# A nanobody against a Comamonas Rap1a immunity protein domain-containing protein

Target, the Rap1a immunity protein domain-containing protein from Comamonas: MKTFISILMLLACGAVAAQPAPKLNERLLRAALEDSLKDADSAKFKNIRYKPSEVGLWKMCGQVNAKNGYGAYSGFERFIGFAIKNQGEPLQYLVLSIGEAAESLCAKDGLN

Starting nanobody, numbered sequentially along the chain: EVQLVESGGGLVQAGGSLRLSCVASGITVEGSALAWYRQPPGNERDWVATIVRQTIMYADSVKGRFTVSRDNAKNTLYLQMNSLEPEDTATYYCWDNRRKIWGQGTLVTVSS

All structures and binding effects described here are computed predictions, not measurements.

## Round 1: G31→S

Following G31→S in the binder's CDR1, predicted affinity stays about level with that of the starting design. Glycine only grazes target N86, and serine forms no lasting contact, so its hydroxyl appears to have no partner. The starting design remains the current lead.

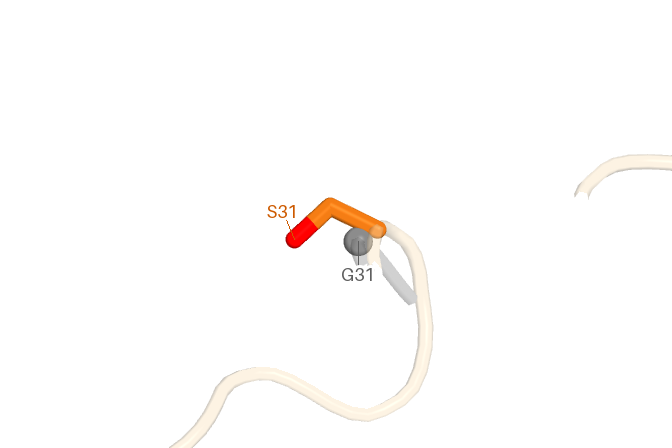
G31→S, with the old side chain gray and the new one orange; target residues, blue in close-ups, are too distant to be drawn here. Only one of the repeated predictions is pictured each time, with dashes for its possible hydrogen bonds; some don't hold up in repeat predictions, and the text doesn't count them.

## Round 2: R53→D

For R53→D in CDR2, the predicted outcome is a large loss of affinity. Arginine lies against target E54 and hydrogen bonds to target N86 and the V55 backbone. The variant cannot be placed reliably, so its contacts are unknown. A short, negative side chain would plausibly lose those bonds and repel the glutamate.

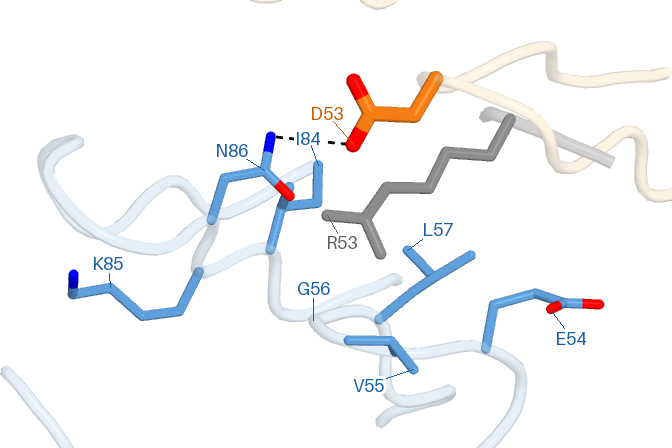
R53→D among target residues including E54, V55, L57 and N86.

## Round 3: N97→L

Swapping in N97→L in CDR3 is expected to make the nanobody a stronger binder. Asparagine touches target L94 and hydrogen bonds to target Q92 and the Y93 backbone. Leucine gives up these bonds and rests on both L94 and L96 of the target strand, a nonpolar surface that probably rewards being shielded from water.

Elsewhere, binder Y37 gains a hydrogen bond to the target L96 backbone, and binder R53 and M57 reach target L57 and I80, respectively. Some CDR2 packing is lost, as is the salt bridge from binder R98 to target E89. The variant becomes the current lead.

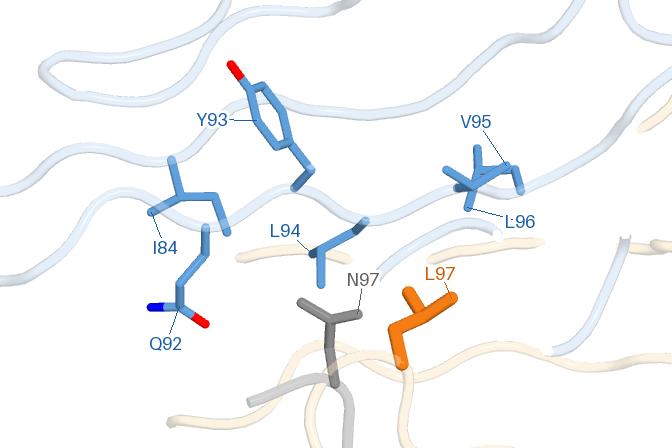
N97→L beside target I84 and the stretch from Q92 to L96.

## Round 4: L97→I

The L97→I variant should bind far less tightly than the current lead, according to the prediction. Isoleucine keeps the contact with target L94 but misses L96. The two side chains are isomers, so shape is the likely cause: isoleucine branches at the β-carbon, placing its bulk nearer the backbone. Leucine stays.

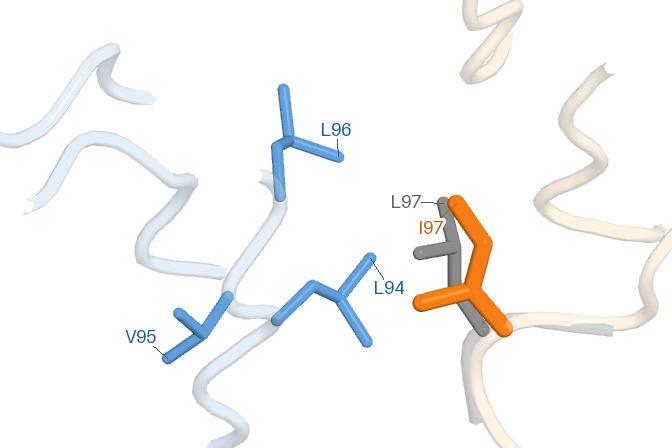
L97→I with target L94, V95 and L96.

## Round 5: T55→R

Built from the current lead, the CDR2 variant T55→R is predicted to be much the weaker binder. Threonine hydrogen bonds to target S53 and E54, engages E54 through its backbone as well, and leans on target F82. No dependable binding geometry emerges for arginine, which may be too long for this compact polar site. The change is dropped.

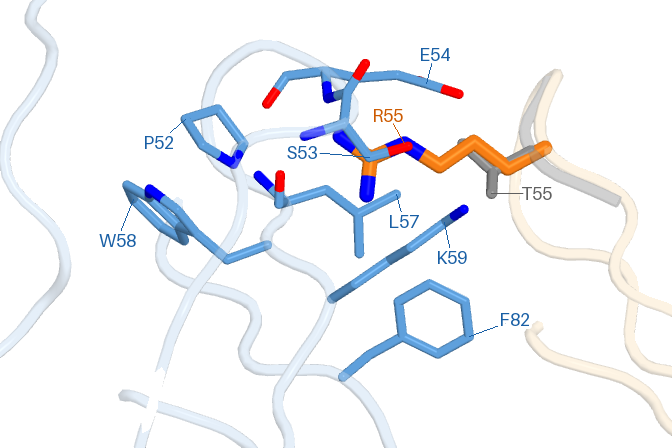
T55→R laid onto the earlier design's pose, near target S53, E54, K59 and F82.

## Round 6: R98→F

With R98→F in CDR3, the nanobody is modelled to bind more tightly than the current lead. Arginine, already without its salt bridge, touches only target Q92. Phenylalanine keeps that contact and spreads across target I84 and L94, whose aliphatic side chains probably suit a nonpolar ring better than a charge.

Binder W47 also gains contact with target S97, and binder K63 no longer sits near the like charge of target K108. R98→F joins N97→L in the current lead.

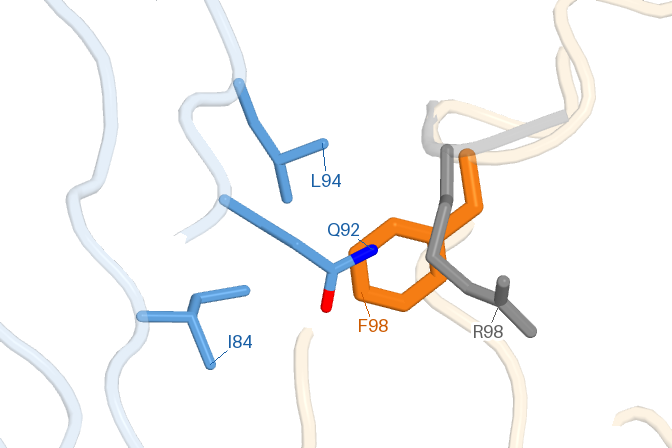
R98→F with target I84, Q92 and L94.

## Round 7: S32→A

Predicted affinity is essentially maintained after S32→A in CDR1. Neither serine nor alanine holds a steady contact with the target, so removing the hydroxyl seems to cost little and offer little. The change is not carried forward.

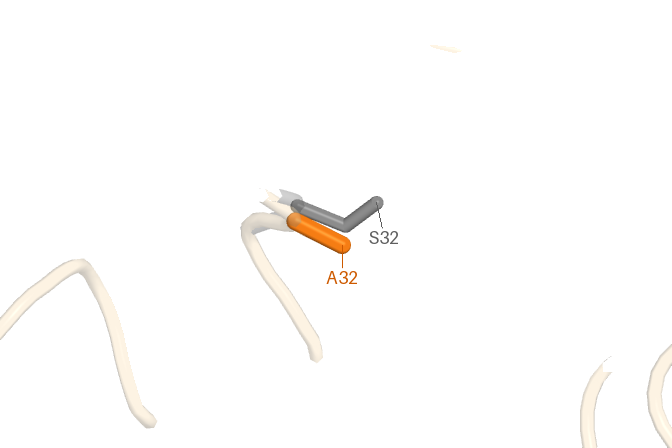
S32→A, with no target residue near enough to be drawn.

## Round 8: R53→P

For R53→P, the computed result is a steep loss of affinity. In the current lead, arginine lies along target E54 and L57 and hydrogen bonds to N86 and the V55 backbone. The variant's placement is uncertain. Proline cannot donate hydrogen bonds, and its ring may also distort CDR2. Arginine is kept.

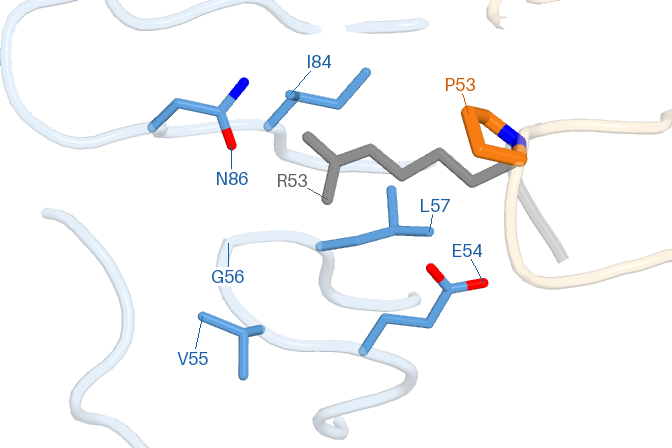
R53→P laid onto the earlier design's pose, near target E54, V55, L57 and N86.

## Round 9: K100→R

Swapping in K100→R in CDR3 is predicted to leave an about equally good binder. Both side chains rest against target D35 and form a salt bridge with it, although arginine lacks lysine's hydrogen bond to the target A31 backbone. Either positive group seems adequate beside this helix, and lysine stays.

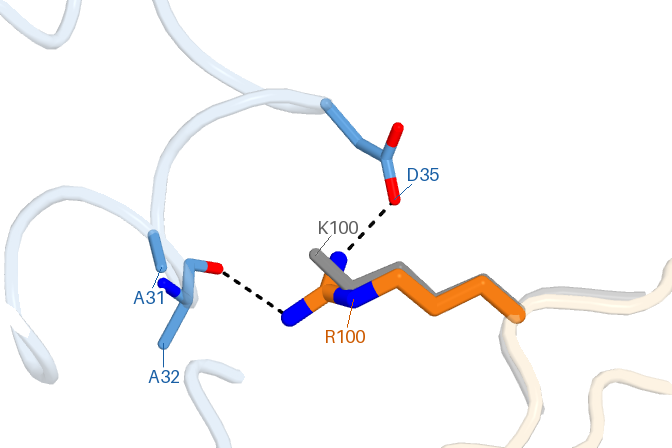
K100→R with target A31, A32 and D35.

## Round 10: F98→Y

The F98→Y variant is expected to bind less tightly than the current lead. Both rings meet target I84, Q92 and L94, so the contacts do not explain the difference. One possibility is that the added hydroxyl loses access to water without gaining a partner. Phenylalanine is retained.

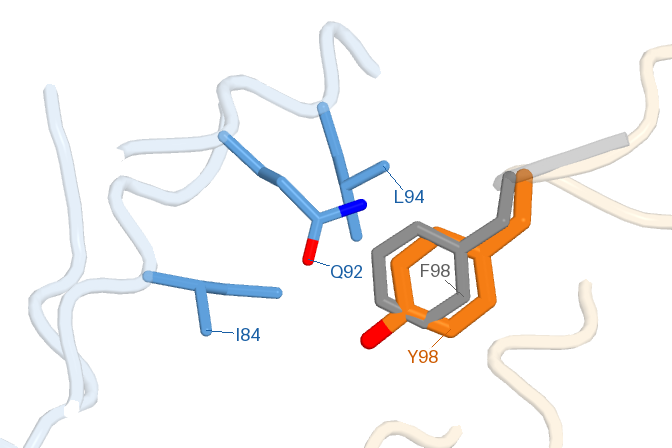
F98→Y beside target I84, Q92 and L94.

## Round 11: L97→V

Made from the current lead, the L97→V variant is computed to be a far weaker binder. Valine touches target L94 but falls short of L96. Binder Y37 also loses its bond to the target L96 backbone, and binder W47 parts from target S97. Valine shares isoleucine's β-branch, which suggests that this shape fits poorly here. The change is set aside.

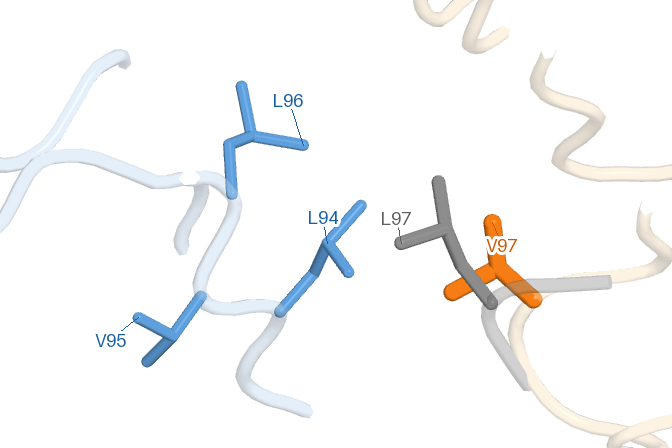
L97→V with target L94, V95 and L96.

## Round 12: R53→S

With R53→S, the nanobody is predicted to bind far less tightly than the current lead. Serine hydrogen bonds to target E54, and binder T55 gains contact with target L57. These apparently cannot replace arginine's packing or its long reach to target N86 and the V55 backbone. Arginine stays.

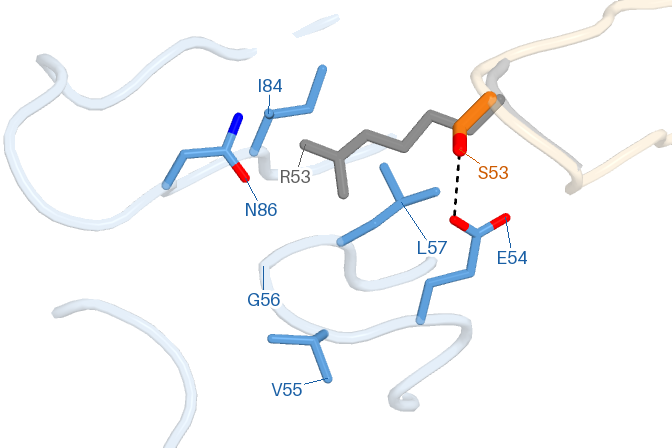
R53→S among target residues including E54, V55, L57 and N86.

## Round 13: L97→I

Following L97→I, now in a binder carrying F98, predicted affinity falls sharply. Isoleucine again meets target L94 without L96, while binder W47 loses target S97 and binder R53 loses target L57. The neighbouring phenylalanine does not appear to make isoleucine acceptable, and the current lead stands.

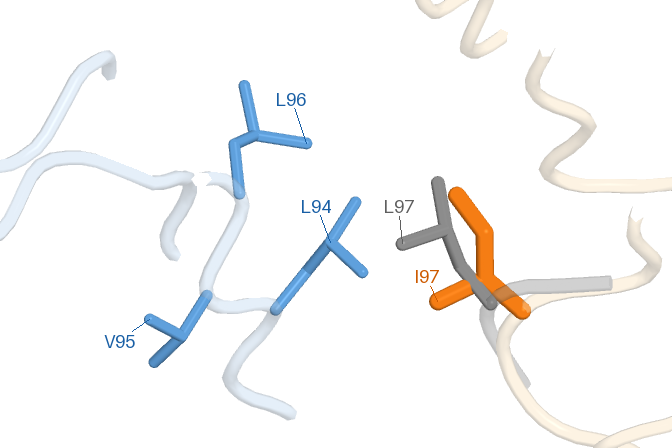
L97→I beside target L94, V95 and L96.

## Round 14: R53→H

For R53→H, the prediction is a large loss of affinity. Like serine, histidine hydrogen bonds to target E54 but leaves target V55, L57 and N86 unattended. It is shorter than arginine and mostly uncharged at neutral pH, so length, charge or both may matter. The change is not kept.

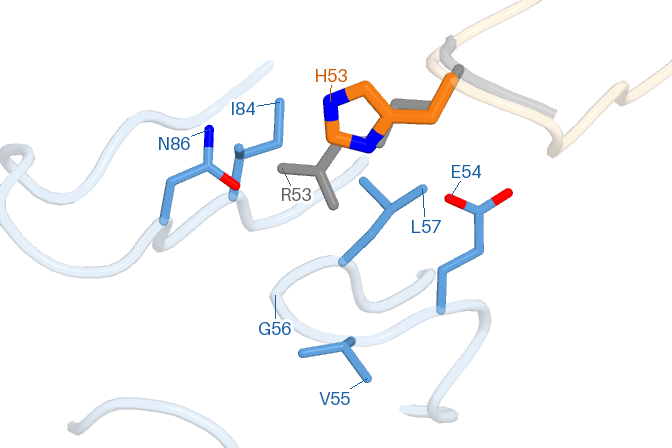
R53→H with target residues including E54, V55, L57 and N86.

## Round 15: V52→L + L97→Y

Swapping in V52→L + L97→Y, in CDR2 and CDR3, is predicted to yield a stronger binder. At binder position 52, valine touches target L57 and F82, and the longer leucine adds I84, plausibly filling this nonpolar patch more fully. At position 97, tyrosine keeps target L94 but not L96. Losing L96 is therefore not always decisive, and β-branching may better explain the isoleucine and valine results.

Binder R53 gains a salt bridge to target E54, though it no longer meets L57 or N86. Binder W95 settles against target D35, which loses its salt bridge to binder K100. Neither change is tested alone, so the credit belongs to the pair, and both enter the current lead.

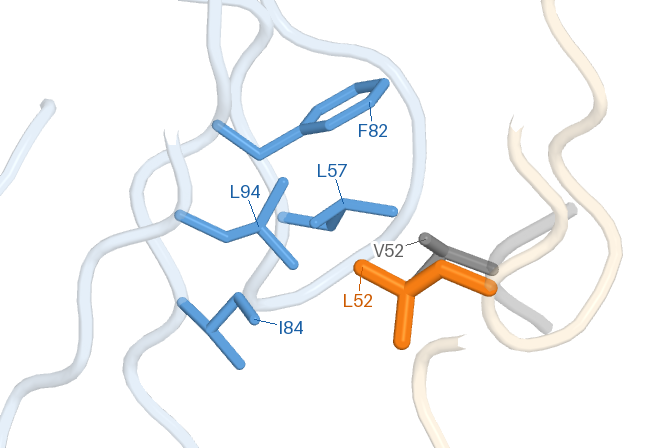
V52→L with target L57, F82, I84 and L94.

## Round 16: R53→S + K100→L

The R53→S + K100→L variant is expected to bind less tightly than the current lead. Serine holds no steady contact, giving up arginine's salt bridge to target E54 and its bond to the V55 backbone. Lysine's bond to the target A31 backbone also goes, and leucine instead meets target K59 and F82. The nanobody sits differently on the target, so this new packing is not a simple local gain. Neither change is kept.

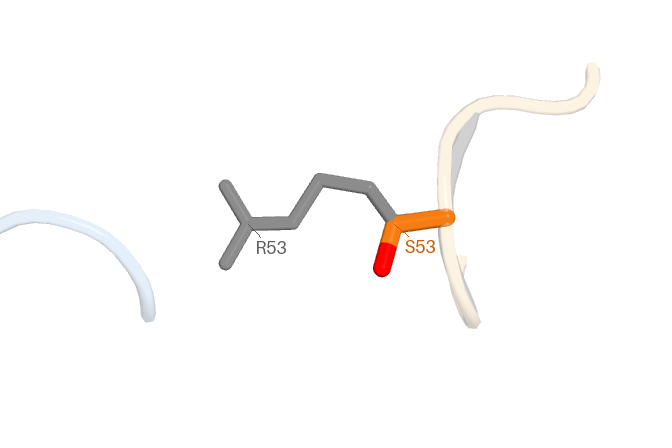
R53→S, with the old binder laid onto the new pose and no target residue close enough to be drawn.

## Round 17: T55→K

Derived from the current lead, the T55→K variant is modelled as the weaker binder. Lysine touches and hydrogen bonds to target S53 but abandons threonine's contacts with E54 and F82. Binder R53 and Q54 lose contacts with target E54 too, although binder L52 gains target L94. As with arginine, a long side chain probably disturbs the close fit of CDR2. Threonine stays.

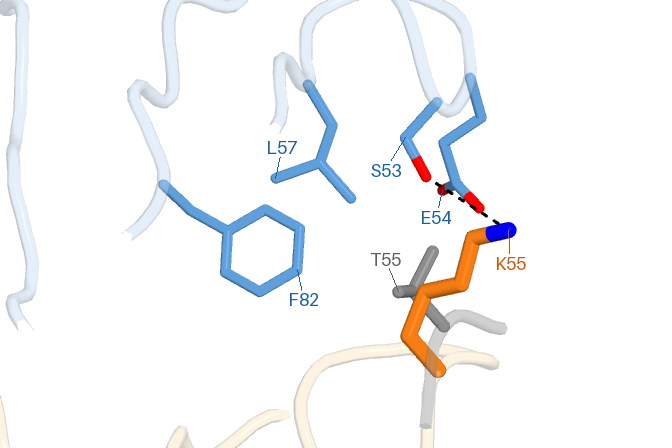
T55→K with target S53, E54, L57 and F82.

## Round 18: L52→F + K100→L

With L52→F + K100→L, the nanobody is computed to bind far less tightly than the current lead. Phenylalanine keeps target L57 and I84 but loses F82, and leucine at position 100 replaces the bond to the target A31 backbone with no lasting contact. Binder T55 loses its hydrogen bonds to target E54, and binder W47 leaves target S97. The ring may crowd CDR2, but the two changes cannot be judged separately. Both are dropped.

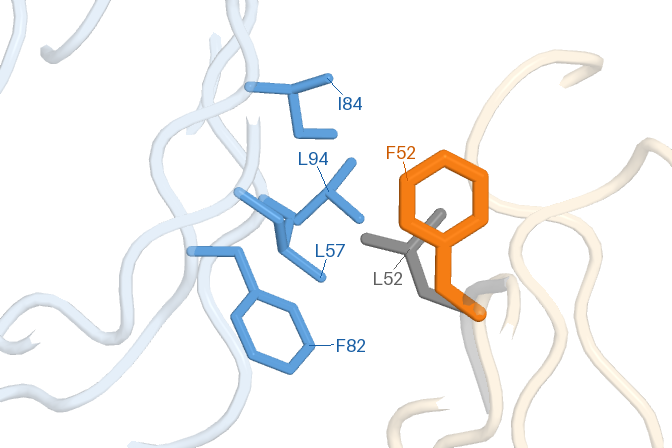
L52→F beside target L57, F82, I84 and L94.

## Round 19: M57→Y

Following M57→Y in CDR2, predicted affinity decreases greatly. Methionine lies against target K59, F82 and L96. Tyrosine keeps these, adds target I80 and L105, and hydrogen bonds to target D109, while binder W47 loses target S97. The contacts do not account for so large a loss. A rigid ring may fit less comfortably than flexible methionine, which is retained.

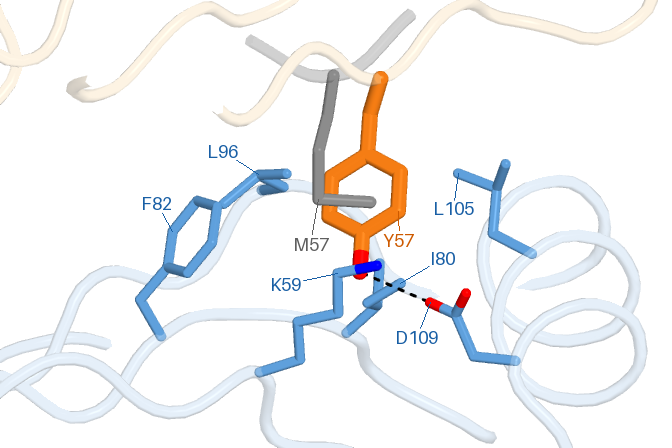
M57→Y with target K59, I80, F82, L96, L105 and D109.

## The final design: V52→L + N97→Y + R98→F

The best design overall comes from round 15. It is predicted to bind far better than the starting nanobody, and its interface is modelled with confidence.

Final sequence: EVQLVESGGGLVQAGGSLRLSCVASGITVEGSALAWYRQPPGNERDWVATILRQTIMYADSVKGRFTVSRDNAKNTLYLQMNSLEPEDTATYYCWDYFRKIWGQGTLVTVSS

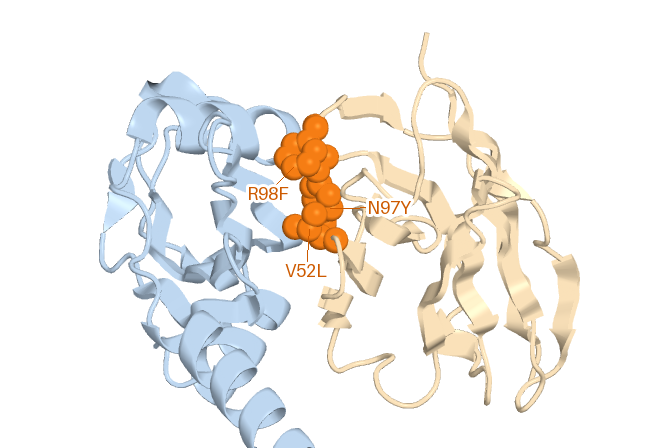
The whole final complex, with the target pale blue, the binder pale orange and the side chains that differ from the start as orange spheres.

## What this target wants from a binder

The predictions favor well-fitted hydrophobic cover for the target's strand residues L57, F82, I84, L94 and L96. On the binder, this means phenylalanine at 98, methionine at 57, and at 97 either leucine or, better, tyrosine paired with leucine at 52. The binder's framework extends the surface, with Y37, W47 and T50 engaging target L96 and D60 forming a salt bridge to target K108.

Around target S53, E54 and V55, the predictions favor a close polar fit, with long, positive arginine at binder position 53 and compact, hydrogen-bonding threonine at 55. The conservative changes at binder positions 31, 32 and 100 make little predicted difference.

The predictions disfavor β-branched residues at binder position 97, shorter replacements at 53, long cations at 55, and tyrosine at 57 or 98. Added bulk or extra contacts are no guarantee of a predicted gain, and the favored side chains appear to cover the nonpolar surface while leaving CDR2's hold on target E54 intact.